Designing a minibinder against a Pectobacterium wasabiae toxin domain

The surface covered by this binder belongs to a polymorphic toxin type 50 domain-containing protein from Pectobacterium wasabiae. It spans a loop carrying a methionine and an asparagine, and a set of strands where lysines and an arginine lie among histidines and nonpolar side chains.

Target sequence: MSTKIHDGAQGKHIPGHSNYVDGKSVINAKPQELLDNYHSGNINTTRVINDNKLKVDFGDVTGTHKDMNGTGTPTSWGIIHCGKNGAHIVPAIPDTL

The starting design, a helical minibinder of 73 residues: MSEEEIKQILQRLAQSGVSIEEAVRRIRELLKRSPELARKALKQFVYWLPEQDNGEEWIKEIFKNFGFELPFQ

Computed backbone of the complex, before any changes:
């Protein structure tokens, strides 16, 4: 799992970033800090989705998950997407809904 | 049925833990009842899925079963 954020991929979820895509889930916390907390072992709940995706409860508000109709829900959960050029984090619906 | 209602059904299927077999059956029913709106919603579902739990598995099955229903962009 990469220890650094891939800025281009992460930017799709950051308002104001040149790569920002309207309608996608919005990350509000600092992505590198979230990733650092995962790697340091300070994370409460982790579920492996596959070789490249981890679902994580970061314990604090991570951002806003957007559904298909654009409805936002604040969440402390995110999915870490791991790639060769770095990771990016997308806010996610809690497993315990 | 509205497009919004179909989208809600699709995302609930992805989040509910139902089997892919059951989901395919329900999507076929949506396509039968509201072909044009269901195809439109299904296209948006495929765009939304990669950022969700098990999105890759869902996308693979949707294209396997309904790839001919999805219009070119």
């Amino acid at each position: 799992m990469s220890t650094k954020i891939h800025d281009g991929a992460q930017g799709k979820h950051i308002p104001g970033h040149s790569n920002y895509v309207d309608g996608k889930s919005v990350i509000n916390a600092k992505p590198q800090e979230l990733l650092d907390n995962y790697h340091s072992g300070n994370i409460n709940t982790t579920r492996v989705i596959n070789d490249n995706k981890l679902k994580v409860d970061f314990g604090d508000v991570t951002g806003t998950h957007k559904d298909m109709n654009g409805t936002g829900t604040p969440t402390s959960w995110g999915i870490i997407h791991c790639g060769k050029n770095g990771a990016h984090i997308v806010p996610a619906i809690p497993d315990t809904l | 049925m509205s497009e919004e209602e179909i989208k809600q059904i699709l995302q609930r299927l992805a989040q509910s833990g139902v089997s892919i077999e059951e989901a395919v059956r329900r999507i076929r029913e949506l396509l039968k009842r509201s072909p044009e709106l269901a195809r439109k919603a299904l296209k948006q579902f495929v765009y939304w899925l990669p950022e969700q739990d098990n999105g890759e598995e869902w996308i693979k099955e949707i294209f396997k079963n309904f790839g001919f229903e999805l219009p070119f962009q």

All structures and outcomes here were predicted by computer, and binding was never measured.

In the starting model, the binder's first and third helices met the target's Met68. Further along the binder, acidic side chains paired with the target's Lys24, Arg47, Lys53 and Lys55. Each mutant was compared with the parent sequence, meaning the best design up to that point.

The first mutant changed binder Gln11 to Asp and Asp53 to Leu, and predicted binding was much weaker. Gln11, in the first helix, had hydrogen-bonded to the backbone of target Met68, while Asp53, in a loop, had formed salt bridges with target Arg47 and Lys55. Leucine cannot pair with these charges, though the mutant had no reliable pose to examine.

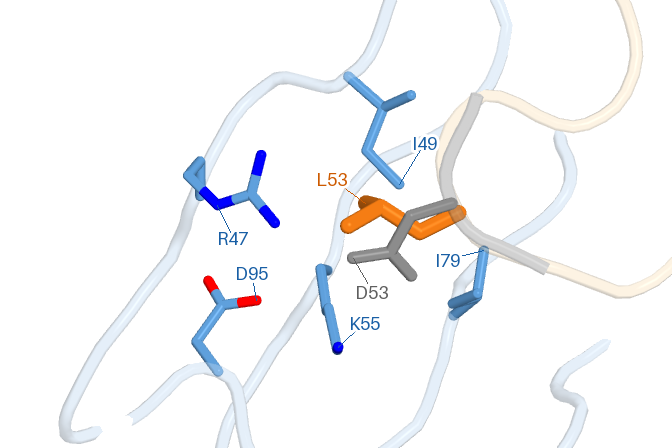
Binder Asp53 to Leu near target Arg47 and Lys55, with the old side chain gray, the new one orange and target residues blue. Each close-up shows one of several predicted models, with close polar atoms joined by dashes; the description keeps to bonds found in a majority of the models.

Swapping binder Gln11 to His and Trp48 to Phe was also expected to hurt greatly. Trp48, in the third helix, had rested on target Met68 and hydrogen-bonded to the backbone of Lys66. Phenylalanine lacks tryptophan's ring NH donor, a possible cause, but the binder could not be placed with confidence.

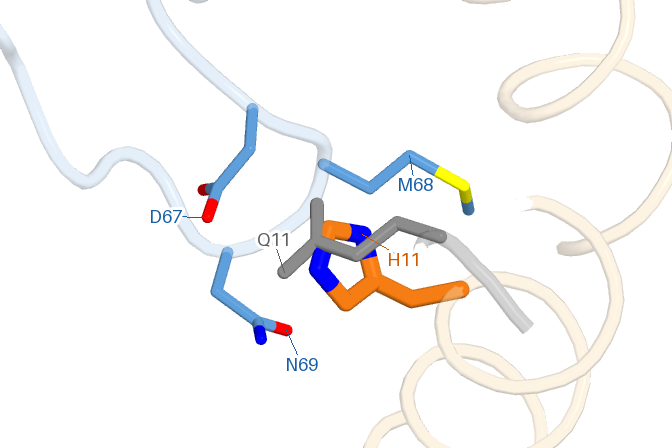
Binder Gln11 to His beside target Asp67, Met68 and Asn69.

With binder Glu4 to Gln and Glu56 to Ala, the modelled interaction got far weaker. Glu4 had touched target Asn69, and Glu56, in the fourth helix, had formed a salt bridge with target Lys53 that alanine cannot make. No dependable complex emerged.

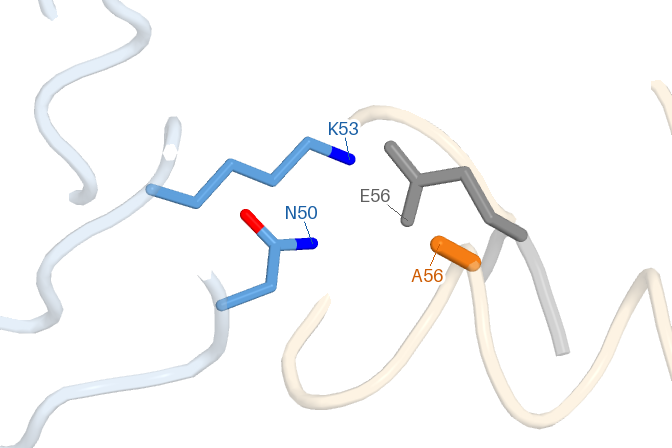
Binder Glu56 to Ala near target Asn50 and Lys53.

Binder Lys7 to Ile, Ala41 to Tyr and Gln52 to Met together were predicted to weaken binding sharply. Lys7 had lain against target Met68 and Asn69, Ala41 had grazed Met68, and Gln52 had hydrogen-bonded to target His65. The new pose was too uncertain to separate their effects.

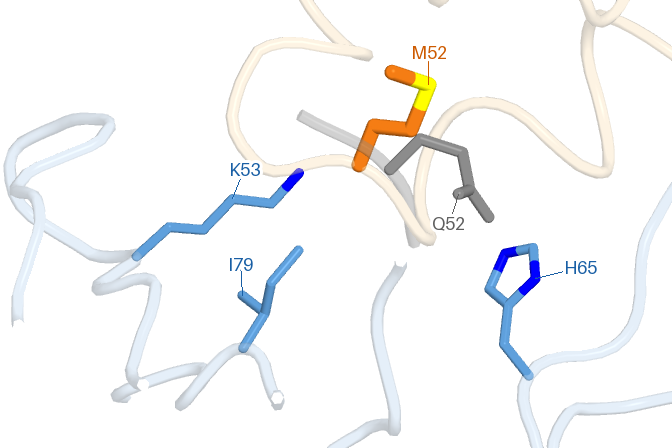
Binder Gln52 to Met, overlaid on the parent's pose, near target Lys53 and His65.

For binder Gln52 to Thr and Asp53 to Glu, predicted binding was weaker. Glu53 kept both salt bridges and reached target Ile49. Thr52 retained the backbone hydrogen bond to target Lys53 but lost the bond to His65, perhaps because threonine is too short.

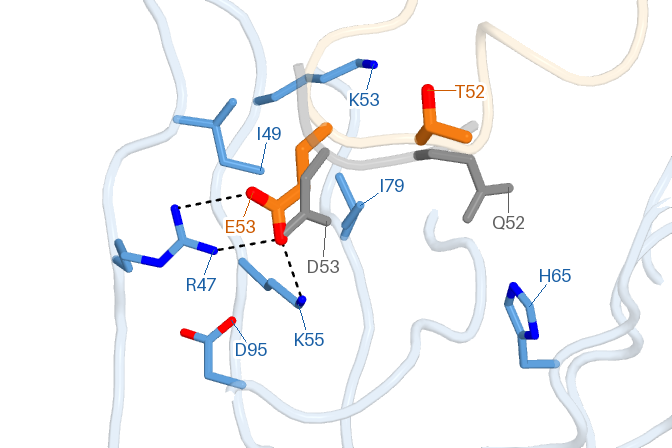
Binder Gln52 to Thr and Asp53 to Glu with target Arg47, Lys55 and His65.

The next mutant combined binder Lys7 to Thr, Pro50 to Met and Asp53 to Ser, and the modelled interaction became much weaker. Pro50's backbone had hydrogen-bonded to target Lys53. Losing proline's rigidity or the aspartate's charge could have mattered, but there was no trustworthy pose to check.

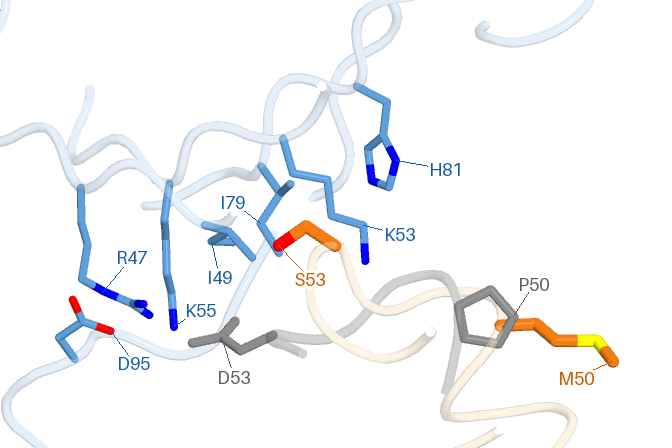
Binder Pro50 to Met and Asp53 to Ser, overlaid on the parent's pose, near target Arg47, Lys53 and Lys55.

Changing binder Gln11 to Glu, Trp48 to Asp and Asp53 to Ser was expected to hurt severely. This removed both an aromatic ring from target Met68 and an acid from target Arg47 and Lys55, and the binder's placement was again unresolved.

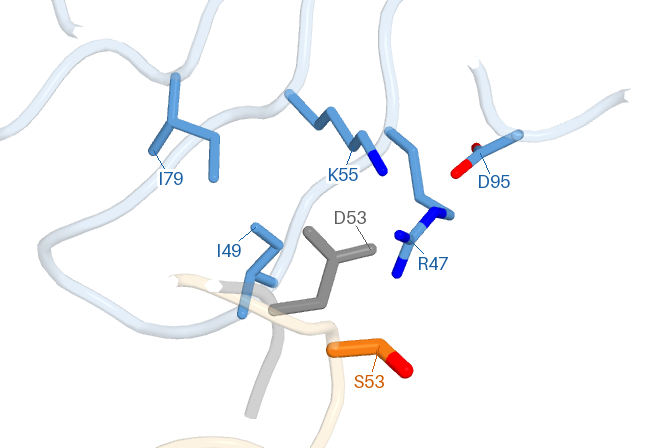
Binder Asp53 to Ser, overlaid on the parent's pose, near target Arg47 and Lys55.

Binder Asp53 to Glu with Glu56 to Asp left predicted binding about the same. Both acids kept their salt bridges. Glu53 gained contact with target Ile49 and Asp56 a hydrogen bond to target Asn50, possibly offset by lost packing against target Lys53, Lys55 and Val90. The starting design remained the parent sequence.

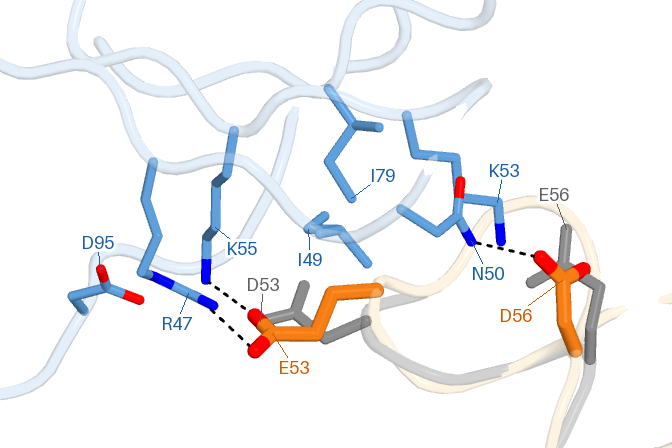
Binder Asp53 to Glu and Glu56 to Asp with target Arg47, Asn50, Lys53 and Lys55.

Swapping binder Gln11 to Ser and Gln44 to Ala was predicted to strengthen binding greatly. Ser11 gave up glutamine's packing but kept the hydrogen bond to the backbone of target Met68, which binder position 44 still only brushed. Binder Leu10 now settled against Met68, and Trp48 against target Asp67. Smaller side chains may have let the target loop sit closer, though neither swap was tested alone. This became the parent sequence.

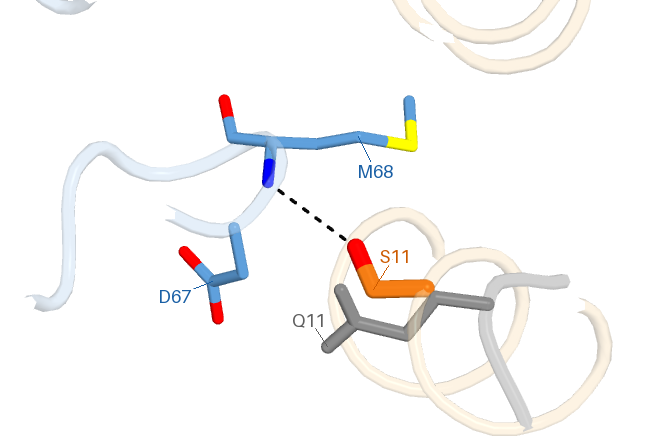
Binder Gln11 to Ser beside target Asp67 and Met68.

With binder Pro50 to Ala and Asp53 to Glu, predicted binding was far weaker. Glu53 held its salt bridges, but target Lys53 lost both its hydrogen bond to the binder backbone at position 50 and its salt bridge with binder Glu56. Proline's constrained backbone may have organized this stretch.

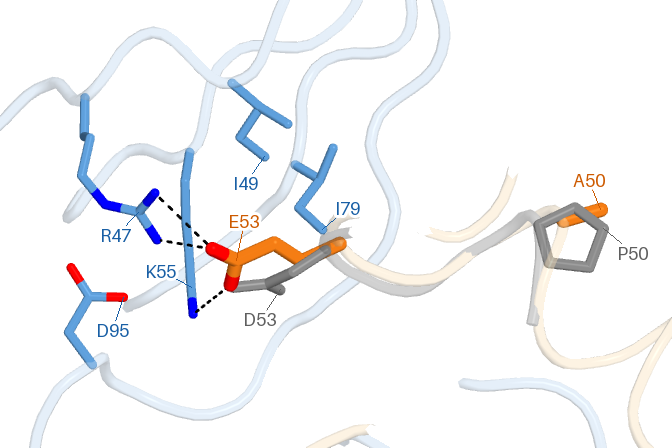
Binder Pro50 to Ala and Asp53 to Glu with target Arg47, Ile49 and Lys55.

Binder Glu51 to Asp and Asp53 to Glu made the modelled interaction stronger. Asp51, at the end of the third helix, kept the salt bridge to target Lys24, while the longer Glu53 kept its own and shifted its packing from target Lys55 to Ile49. Since Glu53 had also appeared in unimproved mutants, the gain may have depended on Asp51 or on the pairing. Both swaps entered the parent sequence.

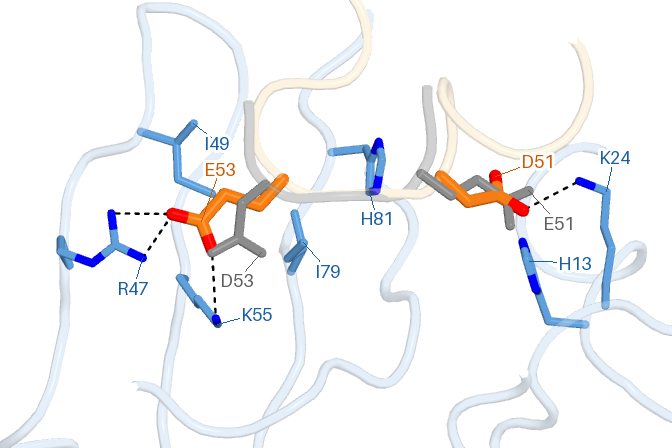
Binder Glu51 to Asp and Asp53 to Glu with target Lys24, Arg47, Ile49 and Lys55.

Changing binder Gln52 to Lys and Glu56 to Asp was predicted to weaken binding. The bonds to target Lys53 and His65 survived, so the contacts did not explain the result. An added positive charge may have been unwelcome among the target's lysines.

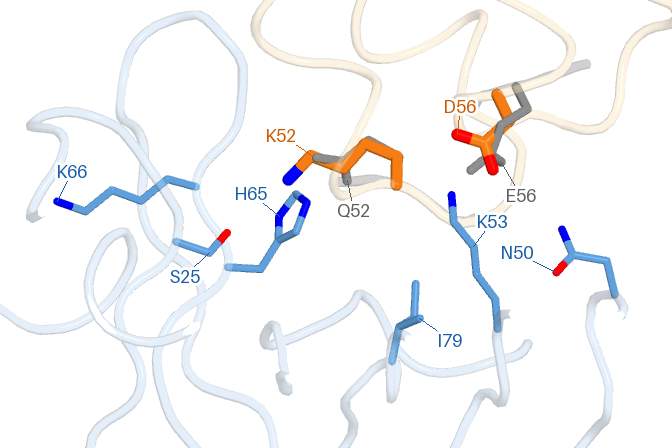
Binder Gln52 to Lys and Glu56 to Asp near target Lys53, His65 and Lys66.

Binder Ala41 to Glu with Glu56 to Gln was likewise expected to hurt. Position 41 stayed at the fringe of target Met68, while Gln56 replaced the salt bridge to target Lys53 with a hydrogen bond. This suggested that the charge itself was useful.

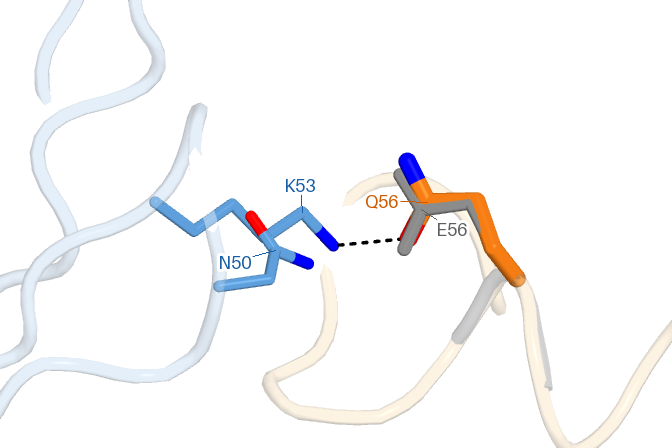
Binder Glu56 to Gln near target Asn50 and Lys53.

After binder Glu4 to Ser, Trp58 to Tyr and Glu61 to Ala, predicted binding was stronger. Ser4, early in the first helix, kept a backbone hydrogen bond to target Asn69 and traded packing for a further hydrogen bond, a natural fit between a hydroxyl and an amide. The fourth-helix swaps made no lasting target contact but could have acted indirectly. All three joined the parent sequence.

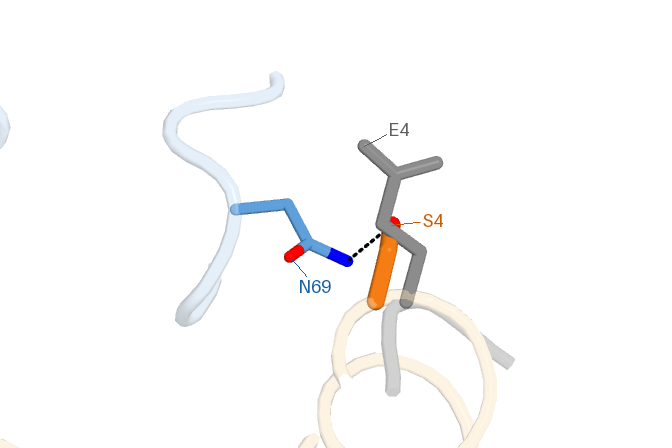
Binder Glu4 to Ser beside target Asn69.

Swapping binder Lys7 to Arg and Asp51 to Thr made the modelled interaction much weaker. Arg7 kept its packing and added a hydrogen bond to the backbone of target Met68. Thr51 still touched target Val90 but lost the salt bridge to Lys24, the likelier cause.

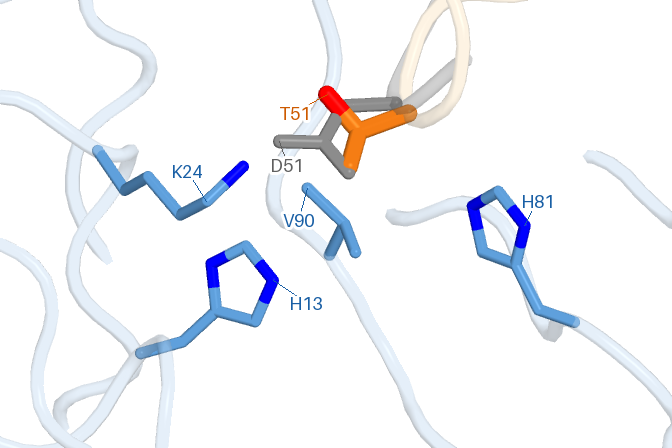
Binder Asp51 to Thr near target Lys24 and Val90.

For binder Gln8 to Glu, Ser11 to Ala and Ala44 to Glu, predicted binding was weaker. Positions 8 and 44 remained marginal to the interface. Lacking a hydroxyl, Ala11 lost the hydrogen bond to target Met68, and binder Leu10 lost its packing there, so small size alone was probably not enough at position 11.

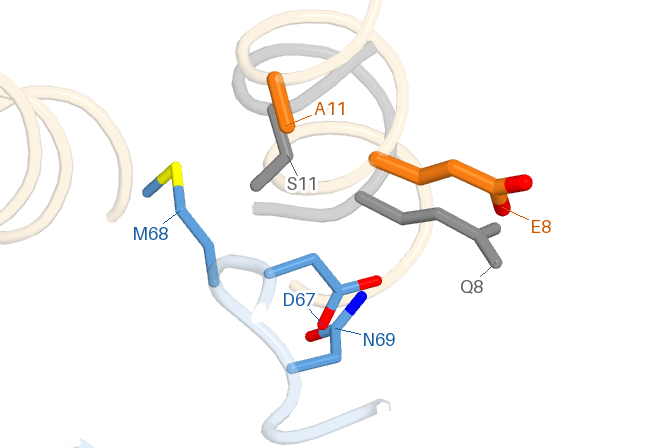
Binder Gln8 to Glu and Ser11 to Ala beside target Asp67, Met68 and Asn69.

Binder Leu49 to Ile and Asp51 to Asn were predicted to weaken binding greatly. Position 49 lost its faint contact with target Lys53. Asn51, shaped like aspartate but neutral, stayed against target Val90 without the Lys24 salt bridge, again pointing to charge.

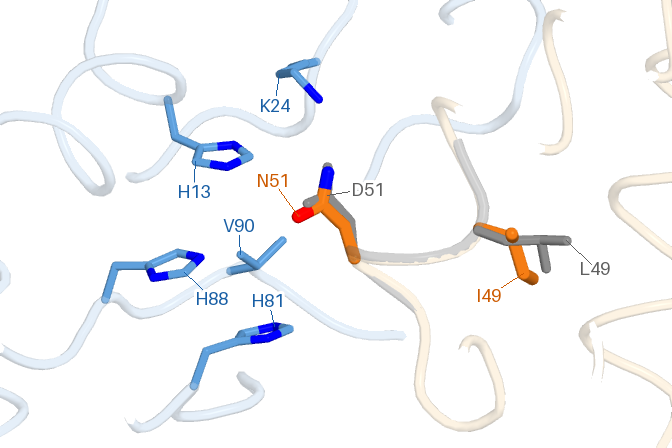
Binder Leu49 to Ile and Asp51 to Asn near target Lys24 and Val90.

The best design overall was the fourteenth mutant, with far stronger predicted binding than the start. It carried Glu4 to Ser, Gln11 to Ser, Gln44 to Ala, Glu51 to Asp, Asp53 to Glu, Trp58 to Tyr and Glu61 to Ala, and its interface was modelled with confidence.

Final sequence: MSESEIKQILSRLAQSGVSIEEAVRRIRELLKRSPELARKALKAFVYWLPDQENGEEYIKAIFKNFGFELPFQ

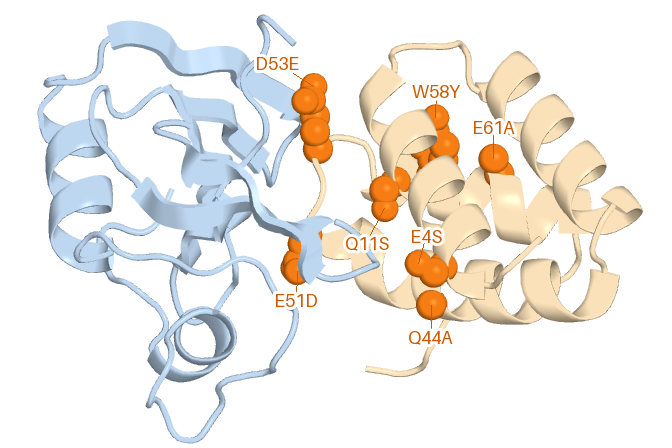
The final complex, with the target pale blue, the binder pale orange and side chains that differ from the start as orange spheres.

Around the target's Met68 loop, the predictions favored packing from binder Lys7, Leu10, Phe45 and Trp48, with small hydrogen-bonding serines at positions 4 and 11 and alanine at 44. Across the basic surface they favored binder acids: Asp51 for target Lys24, Glu53 for target Arg47 and Lys55, and Glu56 for target Lys53. Binder Pro50 and Gln52 held that last lysine through their backbones, with Gln52 also reaching target His65. Because swaps always came in groups, single-position rules remain inferences, but the predictions argued against neutralizing any of these acids or replacing Lys7, Trp48, Pro50 or Gln52.